Biochemist: The target is a RusA family crossover junction endodeoxyribonuclease from Nocardia: MTAVTGGYAVVGERLFVPGAPVPQGSKSYKGHRRGRAVLVESAAGLPDWRARIAWAGHEHGWRPAPGPFAVDLEFVLPRPKSTPKSRTPPAIKKPDGDKLLRAVYDALTGVAWLDDAQVVDEHHRKRVAELDEVPGVYIAITRLEV

The starting minibinder is: MKLERLEELKEEVLEILQKEYDRIFAENQKLAAKLLEKFKRGEELTDEDYDKLAEIAEKDLKVAFAISNADDFFEKEREKIEKAEAQ

Structure prediction before any mutation:
């Protein structure tokens, strides 16, 4: 076994959280209802997505620590239905990578850290899922030597 | 039930659930901020501190599930009404 319970693995160990990644911060104006404006998160499933990430982190054994941390994220986005089976296109459409990152940072507050300012080194990327690949996010967290 | 009334009910239910989600999110942020002060003082978190964080995570999961179930319910009811009106 290469995993370390209650700590952070060195490079190579990643937690995978399945689900279509949902970006932070999209809101839609619902119009007026009884004389007041209604503003609702338009990114369907954001609460569910965050909860899945948080729960996966708790189940994996992460506990908040002082850091500092390096974070590596790989977002695997659902394959559009119009995509040819013969190739996988680059992920050059929405959702934006920085908004995907924000959702993970918020989800892991109270799980891996207490404030995402404790993350001092971050790398993220997004790509479209390969055929039959499960969409989700791979999360690697490394506590850096101080 | 008319489609307009269903949409009004949907918005009311989801607004209530969203407020609860926001309250739990704020509860987590407040606790995290309090515990961060322990880190700044060089203190370690206790088992009780971790238990409180886990408790909030469970509440978060429950309300997120409630939101998803409500969305599913109203989608199904909308489909029923739209099918009946198309007849």
């Amino acid at each position: 076994m290469t995993a370390v319970t209650g700590g952070y693995a060195v490079v190579g160990e990643r937690l995978f959280v399945p689900g279509a990644p949902v970006p932070q911060g999209s809101k839609s104006y619902k119009g007026h209802r009884r004389g007041r404006a209604v503003l609702v998160e338009s990114a369907a499933g954001l609460p569910d997505w965050r909860a899945r990430i948080a729960w996966a982190g708790h189940e994996h054994g992460w506990r908040p620590a002082p850091g500092p941390f390096a974070v590596d994220l790989e977002f695997v986005l659902p394959r559009p239905k119009s995509t040819p089976k013969s190739r996988t296109p680059p992920a050059i459409k929405k959702p934006d990578g920085d908004k995907l990152l924000r959702a993970v940072y918020d989800a892991l507050t109270g799980v891996a850290w207490l404030d995402d300012a404790q993350v001092v080194d971050e790398h993220h990327r997004k790509r479209v899922a390969e055929l039959d690949e499960v969409p989700g996010v791979y999360i690697a967290i490394t506590r850096l030597e101080v | 039930m008319k489609l307009e009334r269903l949409e009004e009910l949907k918005e009311e239910v989801l607004e209530i659930l969203q407020k609860e989600y926001d309250r739990i999110f704020a509860e987590n942020q407040k606790l995290a901020a309090k515990l961060l002060e322990k880190f700044k003082r060089g203190e370690e978190l206790t088992d009780e501190d971790y238990d409180k964080l886990a408790e909030i995570a469970e509440k978060d999961l429950k309300v997120a599930f409630a939101i998803s179930n409500a969305d599913d319910f109203f989608e199904k009811e909308r489909e029923k009404i739209e099918k009946a009106e198309a007849q």

Every structure and outcome here comes from a prediction model, and none has been measured.

Is this binder improved by changing its Ser68 to Tyr?

Structural biologist: It appears not; predicted binding worsens sharply. Ser68, in the binder's second helix, grazes the target's Asp48. Tyrosine finds no steady partner and the pose shifts, bringing binder Asp60 into a salt bridge with target Arg50. The rigid ring may be hard to accommodate. The starting design remains the incumbent, our best so far.

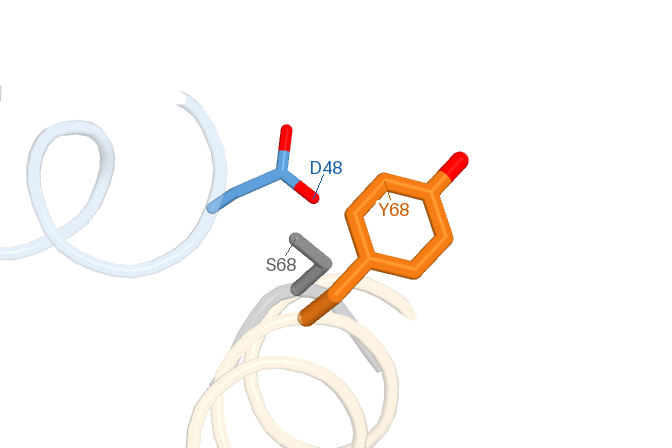
Ser68 to Tyr beside target Asp48, with the old side chain gray, the new one orange and target residues blue. Throughout, dashed lines are the polar contacts of just the one model drawn; the text follows the consensus of the predictions, so the two can differ.

Biochemist: Binder Glu11 to Tyr: good idea or bad idea?

Structural biologist: Neither, really. Predicted binding holds steady. This first-helix glutamate brushes the target's Lys30 and Arg33. Tyrosine packs against Lys30, but that contact doesn't earn it a place.

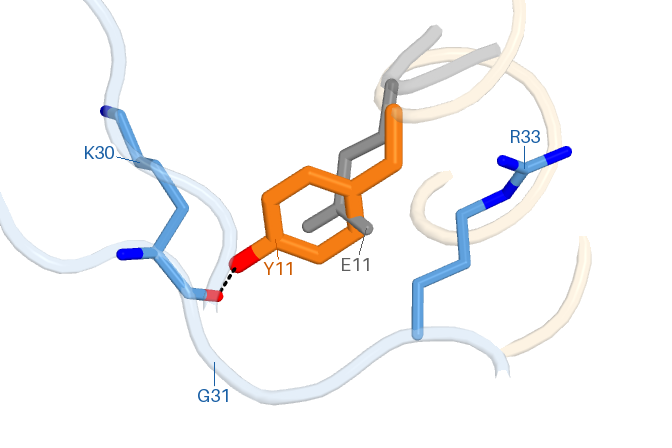
Glu11 to Tyr near target Lys30 and Arg33.

Biochemist: Say what binder Gln18 to Phe, with Phe25 to Arg, does to the interaction.

Structural biologist: It tightens the modelled interaction, and this mutant becomes the incumbent. In the first helix, Gln18 has no steady contact, whereas phenylalanine packs on the target's Tyr29 and Pro47. Arg25 gives up Phe25's packing on target Arg50 and Asp106 and puts like charge near Arg50. Binder Phe65 also settles against target Asp48. The new packing may outweigh the repulsion, but neither substitution is tested alone.

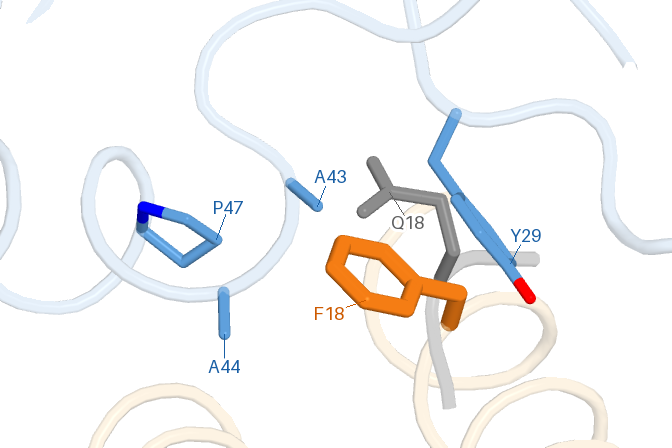
Gln18 to Phe with target Tyr29, Ala43 and Pro47.

Biochemist: After Gln29 to Lys, how well does this binder bind?

Structural biologist: About as well as before, by prediction. Neither side chain at this first-helix position makes steady contact with the target, so we keep glutamine.

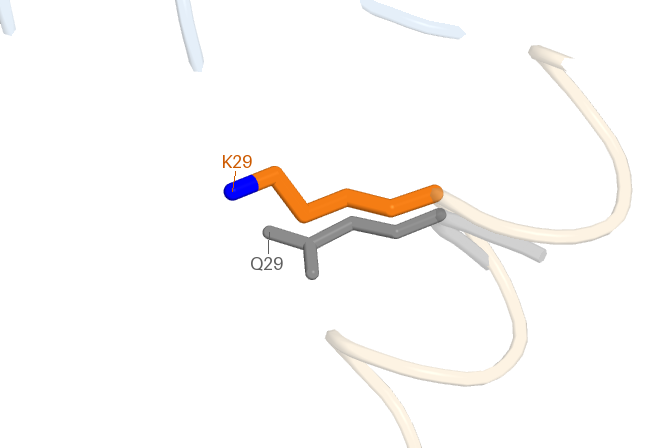
Gln29 to Lys, with no target residue close enough to draw.

Biochemist: Is the binder improved by Phe39 to Arg together with Tyr50 to Phe?

Structural biologist: It appears not; predicted binding is far worse, with no reliable pose. In the incumbent, first-helix Phe39 covers the target's loop residues Pro64, Ala65, Pro66 and Leu114. Second-helix Tyr50 packs on target Arg63 and Pro64 and hydrogen-bonds to the Pro64 backbone. The mutant puts charge on a nonpolar patch and removes a hydroxyl; either could contribute, and both are discarded.

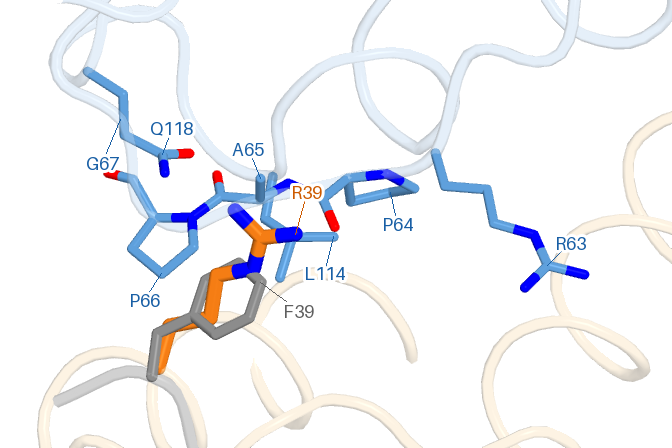
Phe39 to Arg, laid onto the incumbent's pose, with target Pro64, Ala65, Pro66 and Leu114.

Biochemist: Is binder Leu61 to Val a good idea or a bad one?

Structural biologist: Neither; computed affinity stays level. Second-helix Leu61 rests on Ala51 and Trp55 in a target helix, while the shorter valine only skims Ala51. At target Leu114, binder Leu53 gains contact and Leu35 loses it, and binder Asn28 loses its hydrogen bond to the target's Thr109 backbone. Leucine stays.

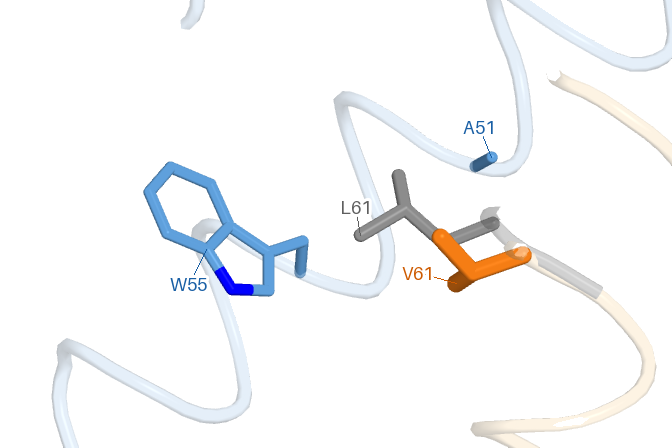
Leu61 to Val beside target Ala51 and Trp55.

Biochemist: What do binder Leu9 to Lys, Ala32 to Arg and Ala57 to Leu do together?

Structural biologist: They tighten the predicted interaction, and all three are carried forward. Position 9 has no steady contact either way. First-helix Ala32 touches only target Leu114; arginine adds Thr109 and a hydrogen bond to the Leu114 backbone. Second-helix Leu57 keeps alanine's contact with target His58 and also reaches Val111. Binder Leu53 and Phe65 gain packing, while Asn28's hydrogen bond and Leu35's packing go. Longer side chains plausibly fill spare room, though the credit can't be divided.

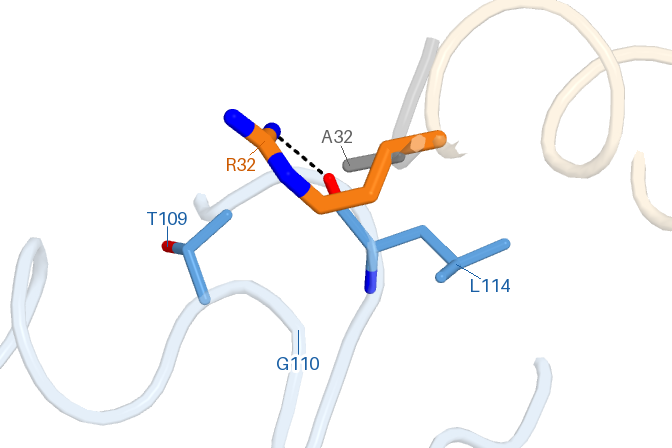
Ala32 to Arg with target Thr109, Gly110 and Leu114.

Biochemist: After Leu35 to Ala, Tyr50 to Arg and Leu61 to Met, how does the binder fare?

Structural biologist: It is expected to bind about as well, so the incumbent stays. Binder Ala35 packs on target Leu114, which leucine was only grazing, and Met61 keeps the contacts with target Ala51 and Trp55. Arginine at binder position 50 loses the tyrosine's packing and hydrogen bond, and binder Leu53 leaves target Pro64. In this combination, then, the tyrosine is dispensable.

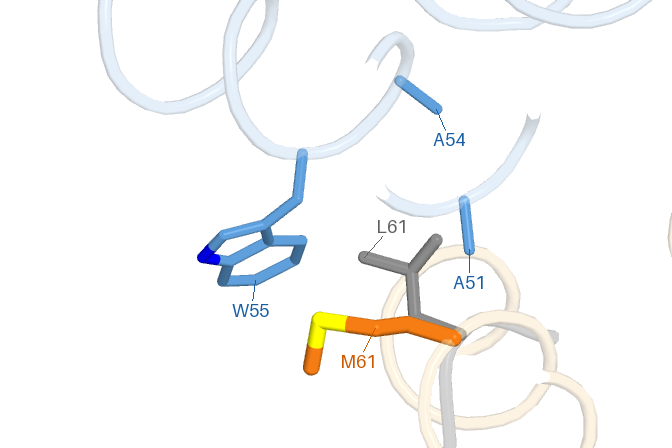
Leu61 to Met with target Ala51, Ala54 and Trp55.

Biochemist: Is the binder improved by Phe39 to Met?

Structural biologist: It appears not; predicted binding barely moves. Methionine, also nonpolar, keeps target Ala65, Pro66 and Leu114 but loses Pro64 and Gln118. Binder Arg32 and Leu53 let go of Leu114, while Leu57 gains target Ala54 and Trp55, perhaps compensating. We keep phenylalanine.

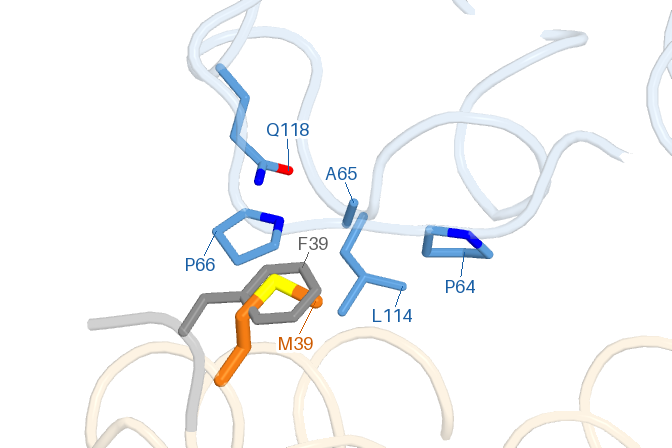
Phe39 to Met with target Pro64, Ala65, Pro66, Leu114 and Gln118.

Biochemist: Binder Glu12 to Lys: good idea or bad?

Structural biologist: Neither; modelled binding holds steady. This first-helix position has no steady target contact with either charge, and the reversal isn't kept.

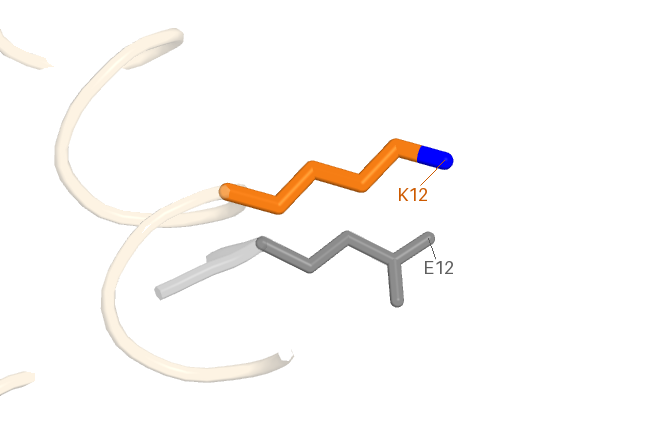
Glu12 to Lys, with no target residue within drawing range.

Biochemist: Say what binder Leu61 to Val does on the present incumbent.

Structural biologist: It tightens the predicted interaction, giving a new incumbent. Valine now keeps both of leucine's partners, target Ala51 and Trp55, and binder Leu57 and Glu58 also pack on Trp55. The smaller side chain may let those neighbours close in. Earlier, position 57 was alanine, which could explain why the same substitution was neutral then, although positions 9 and 32 have changed too.

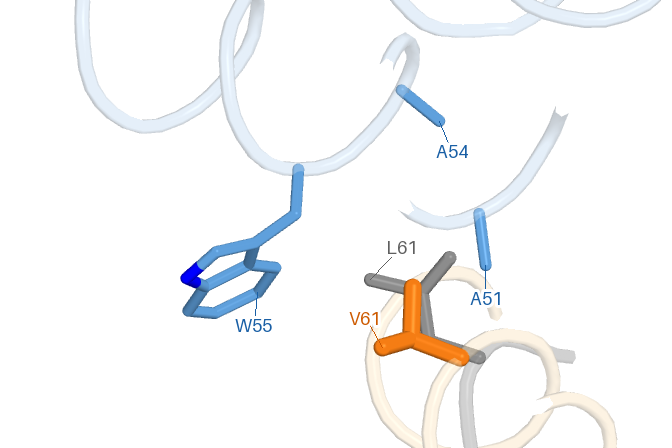
Leu61 to Val with target Ala51, Ala54 and Trp55.

Biochemist: After Leu45 to Lys, Glu58 to Arg and Ala64 to Glu, how well does the binder bind?

Structural biologist: Far less well, the model predicts; it finds no convincing pose, and we drop all three. In the incumbent, Leu45 in the binder's connecting loop grazes target Pro64, while second-helix Glu58 and Ala64 pack on target Trp55 and Pro47 respectively. Glutamate might crowd Pro47 and bring negative charge near target Asp48, but no substitution is isolated.

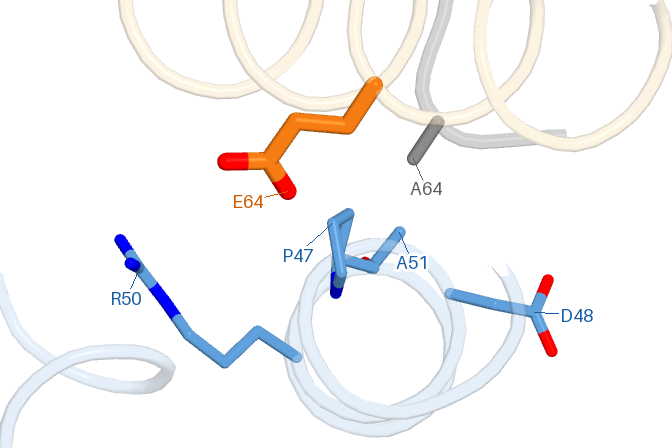
Ala64 to Glu with target Pro47, Asp48, Arg50 and Ala51.

Biochemist: Do Glu11 to Asp, Phe39 to Trp and Ser68 to Arg improve the binder?

Structural biologist: It appears not; predicted affinity is similar, so none is kept. Binder position 11 moves from target Arg34 to Arg36 and Ala37, and Trp39 covers the same patch as phenylalanine. Arg68 still packs on target Asp48 but lacks the hydrogen bond serine now makes there. Binder Leu14 loses target Val40, and Arg32 loses target Gly110. Since arginine is tolerated here, size alone may not explain the earlier tyrosine result.

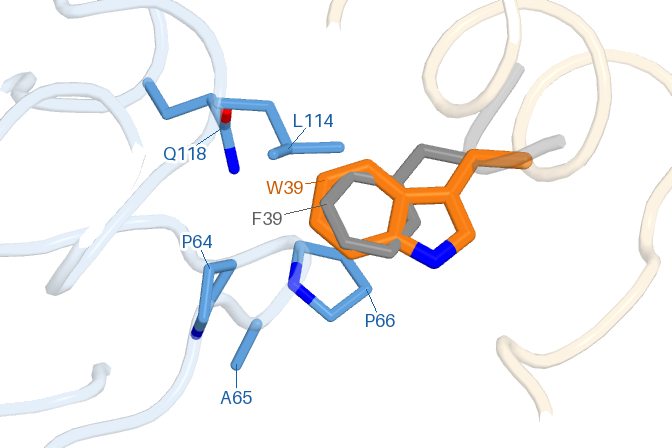
Phe39 to Trp with target Pro64, Ala65, Pro66 and Leu114.

Biochemist: Is binder Glu11 to His a good or a bad idea?

Structural biologist: Neither; computed binding is about the same. Histidine gives up the packing on target Arg34 and just brushes Ala37, suggesting that contact contributes little. Glutamate stays.

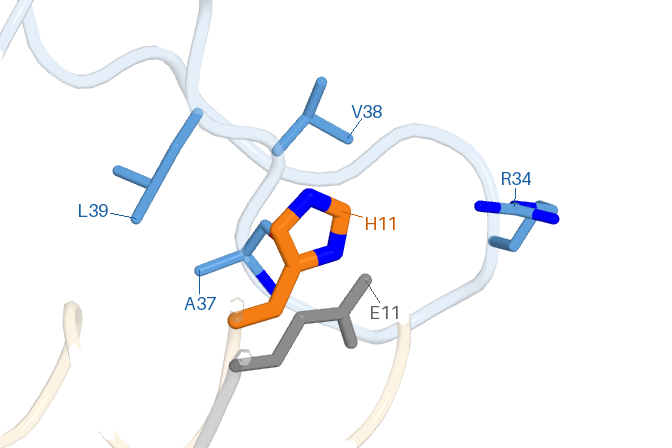
Glu11 to His near target Arg34 and Ala37.

Biochemist: Say what binder Leu14 to Gln, Phe18 to Met and Phe65 to Gly do to the interaction.

Structural biologist: Nothing notable; the predicted interaction holds, as does the incumbent. Binder positions 14 and 18 lose target Val40 and Ala43. Second-helix Phe65 spans target Asp48, Ala51 and Arg52, whereas glycine hardly reaches Asp48. Elsewhere the binder gains target Arg33 and Ala54 but loses packing on Val111, Ala51 and Ala44. The contacts don't explain why so much loss is tolerated.

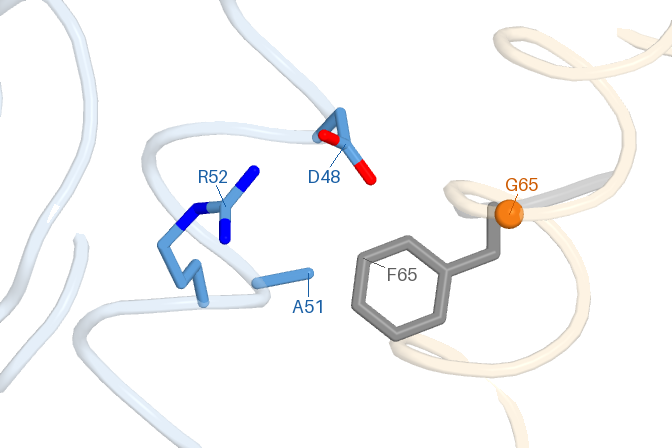
Phe65 to Gly with target Asp48, Ala51 and Arg52.

Biochemist: After Leu36 to Ala, how well does the binder bind?

Structural biologist: About as well as before, in the model. First-helix Leu36 packs on target Leu114 and Asp115. Alanine retains Leu114, perhaps the more useful contact, but offers no reason to switch.

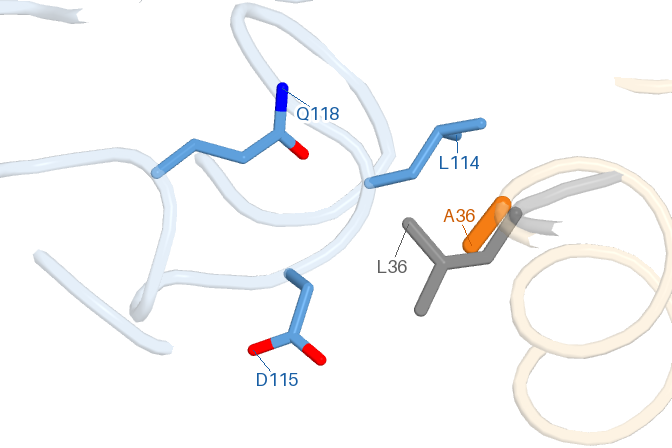
Leu36 to Ala with target Leu114 and Asp115.

Biochemist: Is the binder improved by Leu14 to Gln alone?

Structural biologist: It appears not; predicted binding hardly changes. This first-helix position trades target Val40 for target Leu39, so it doesn't seem to need a hydrophobic side chain. Leucine stays.

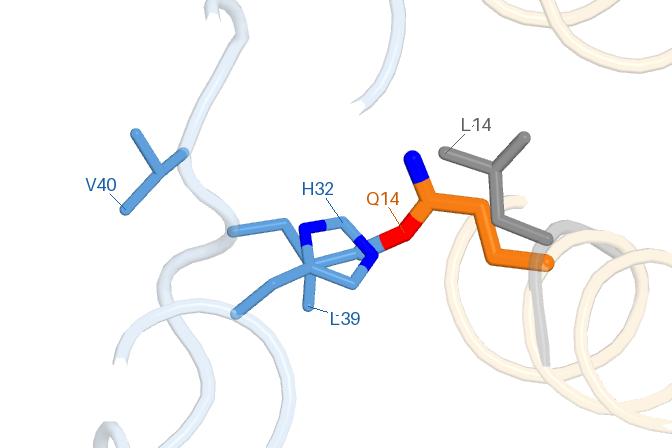
Leu14 to Gln near target Leu39 and Val40.

Biochemist: Binder Glu11 to Asp with Phe39 to Met: good idea or bad?

Structural biologist: Neither; expected affinity holds steady, and neither is kept. Asp11 touches target Arg36 instead of Arg34, and binder Leu14 loses target Val40. Met39 again misses target Pro64 but covers the rest of the patch, which apparently suffices.

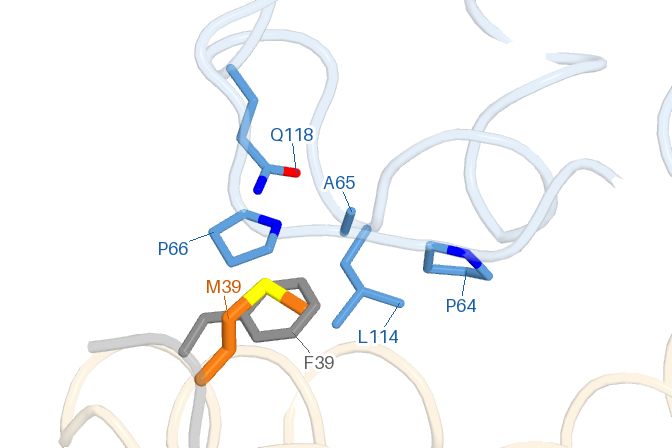
Phe39 to Met beside target Pro64, Ala65, Pro66 and Leu114.

Biochemist: Say what binder Phe39 to Gln does to the interaction.

Structural biologist: Nothing notable is predicted, so phenylalanine stays. Glutamine keeps target Pro66 and Leu114, loses Pro64 and Ala65, and hydrogen-bonds to Gln118. Binder Leu35 replaces Arg32 and Leu53 against Leu114, and Leu57 loses target Val111. The hydrogen bond may offset lost packing, letting a neutral polar residue serve.

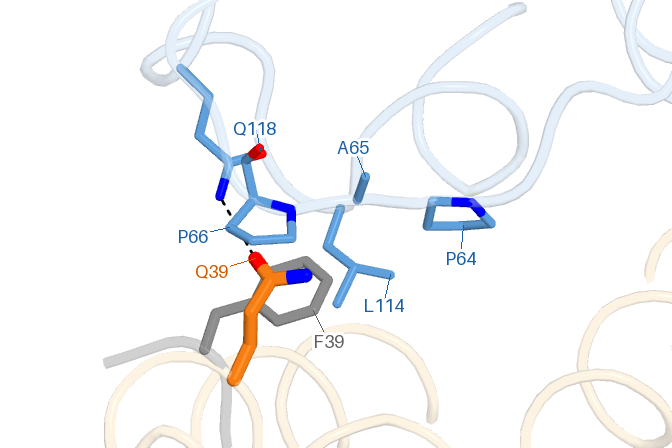
Phe39 to Gln with target Pro66, Leu114 and Gln118.

Biochemist: Which design is best overall?

Structural biologist: The one combining Leu9 to Lys, Gln18 to Phe, Phe25 to Arg, Ala32 to Arg, Ala57 to Leu and Leu61 to Val. It is predicted to bind far better than the start, with a confidently modelled interface: MKLERLEEKKEEVLEILFKEYDRIRAENQKLRAKLLEKFKRGEELTDEDYDKLAEILEKDVKVAFAISNADDFFEKEREKIEKAEAQ

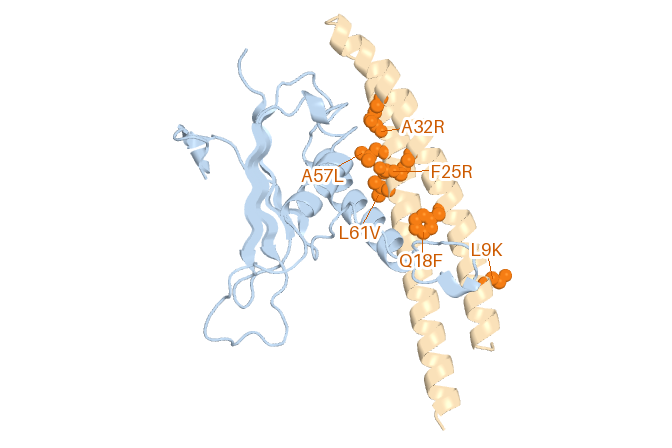
The final complex, with the target pale blue, the binder pale orange and side chains that differ from the start as orange spheres.

Biochemist: What does this target want from a binder?

Structural biologist: The predictions favor two helices packed across its helix from Pro47 to His58 and the neighbouring loops. Around target Trp55 they favor compact valine at binder position 61 beside leucine at 57; valine is the only gain traced to one substitution, and it depends on context. Binder Ala64 and Tyr21 rest on target Pro47, with Tyr21 also hydrogen-bonding to target Arg50.

On the loops, they favor a long side chain such as binder Arg32 reaching target Thr109 and Leu114, with nonpolar support from binder Leu53. Binder position 39 covers target Pro66 and Leu114 and accepts the uncharged Phe, Trp, Met or Gln. Binder Phe18 and Arg25 help as a pair, though Arg25 sits near like charge. Binder positions 11, 12, 14, 29 and 36 tolerate the changes tried.

The predictions disfavor tyrosine at binder position 68 and two combinations: Arg39 with Phe50, and Lys45 with Arg58 and Glu64. Both put new charges where the binder packs against nonpolar target surface, which seems the main thing to avoid.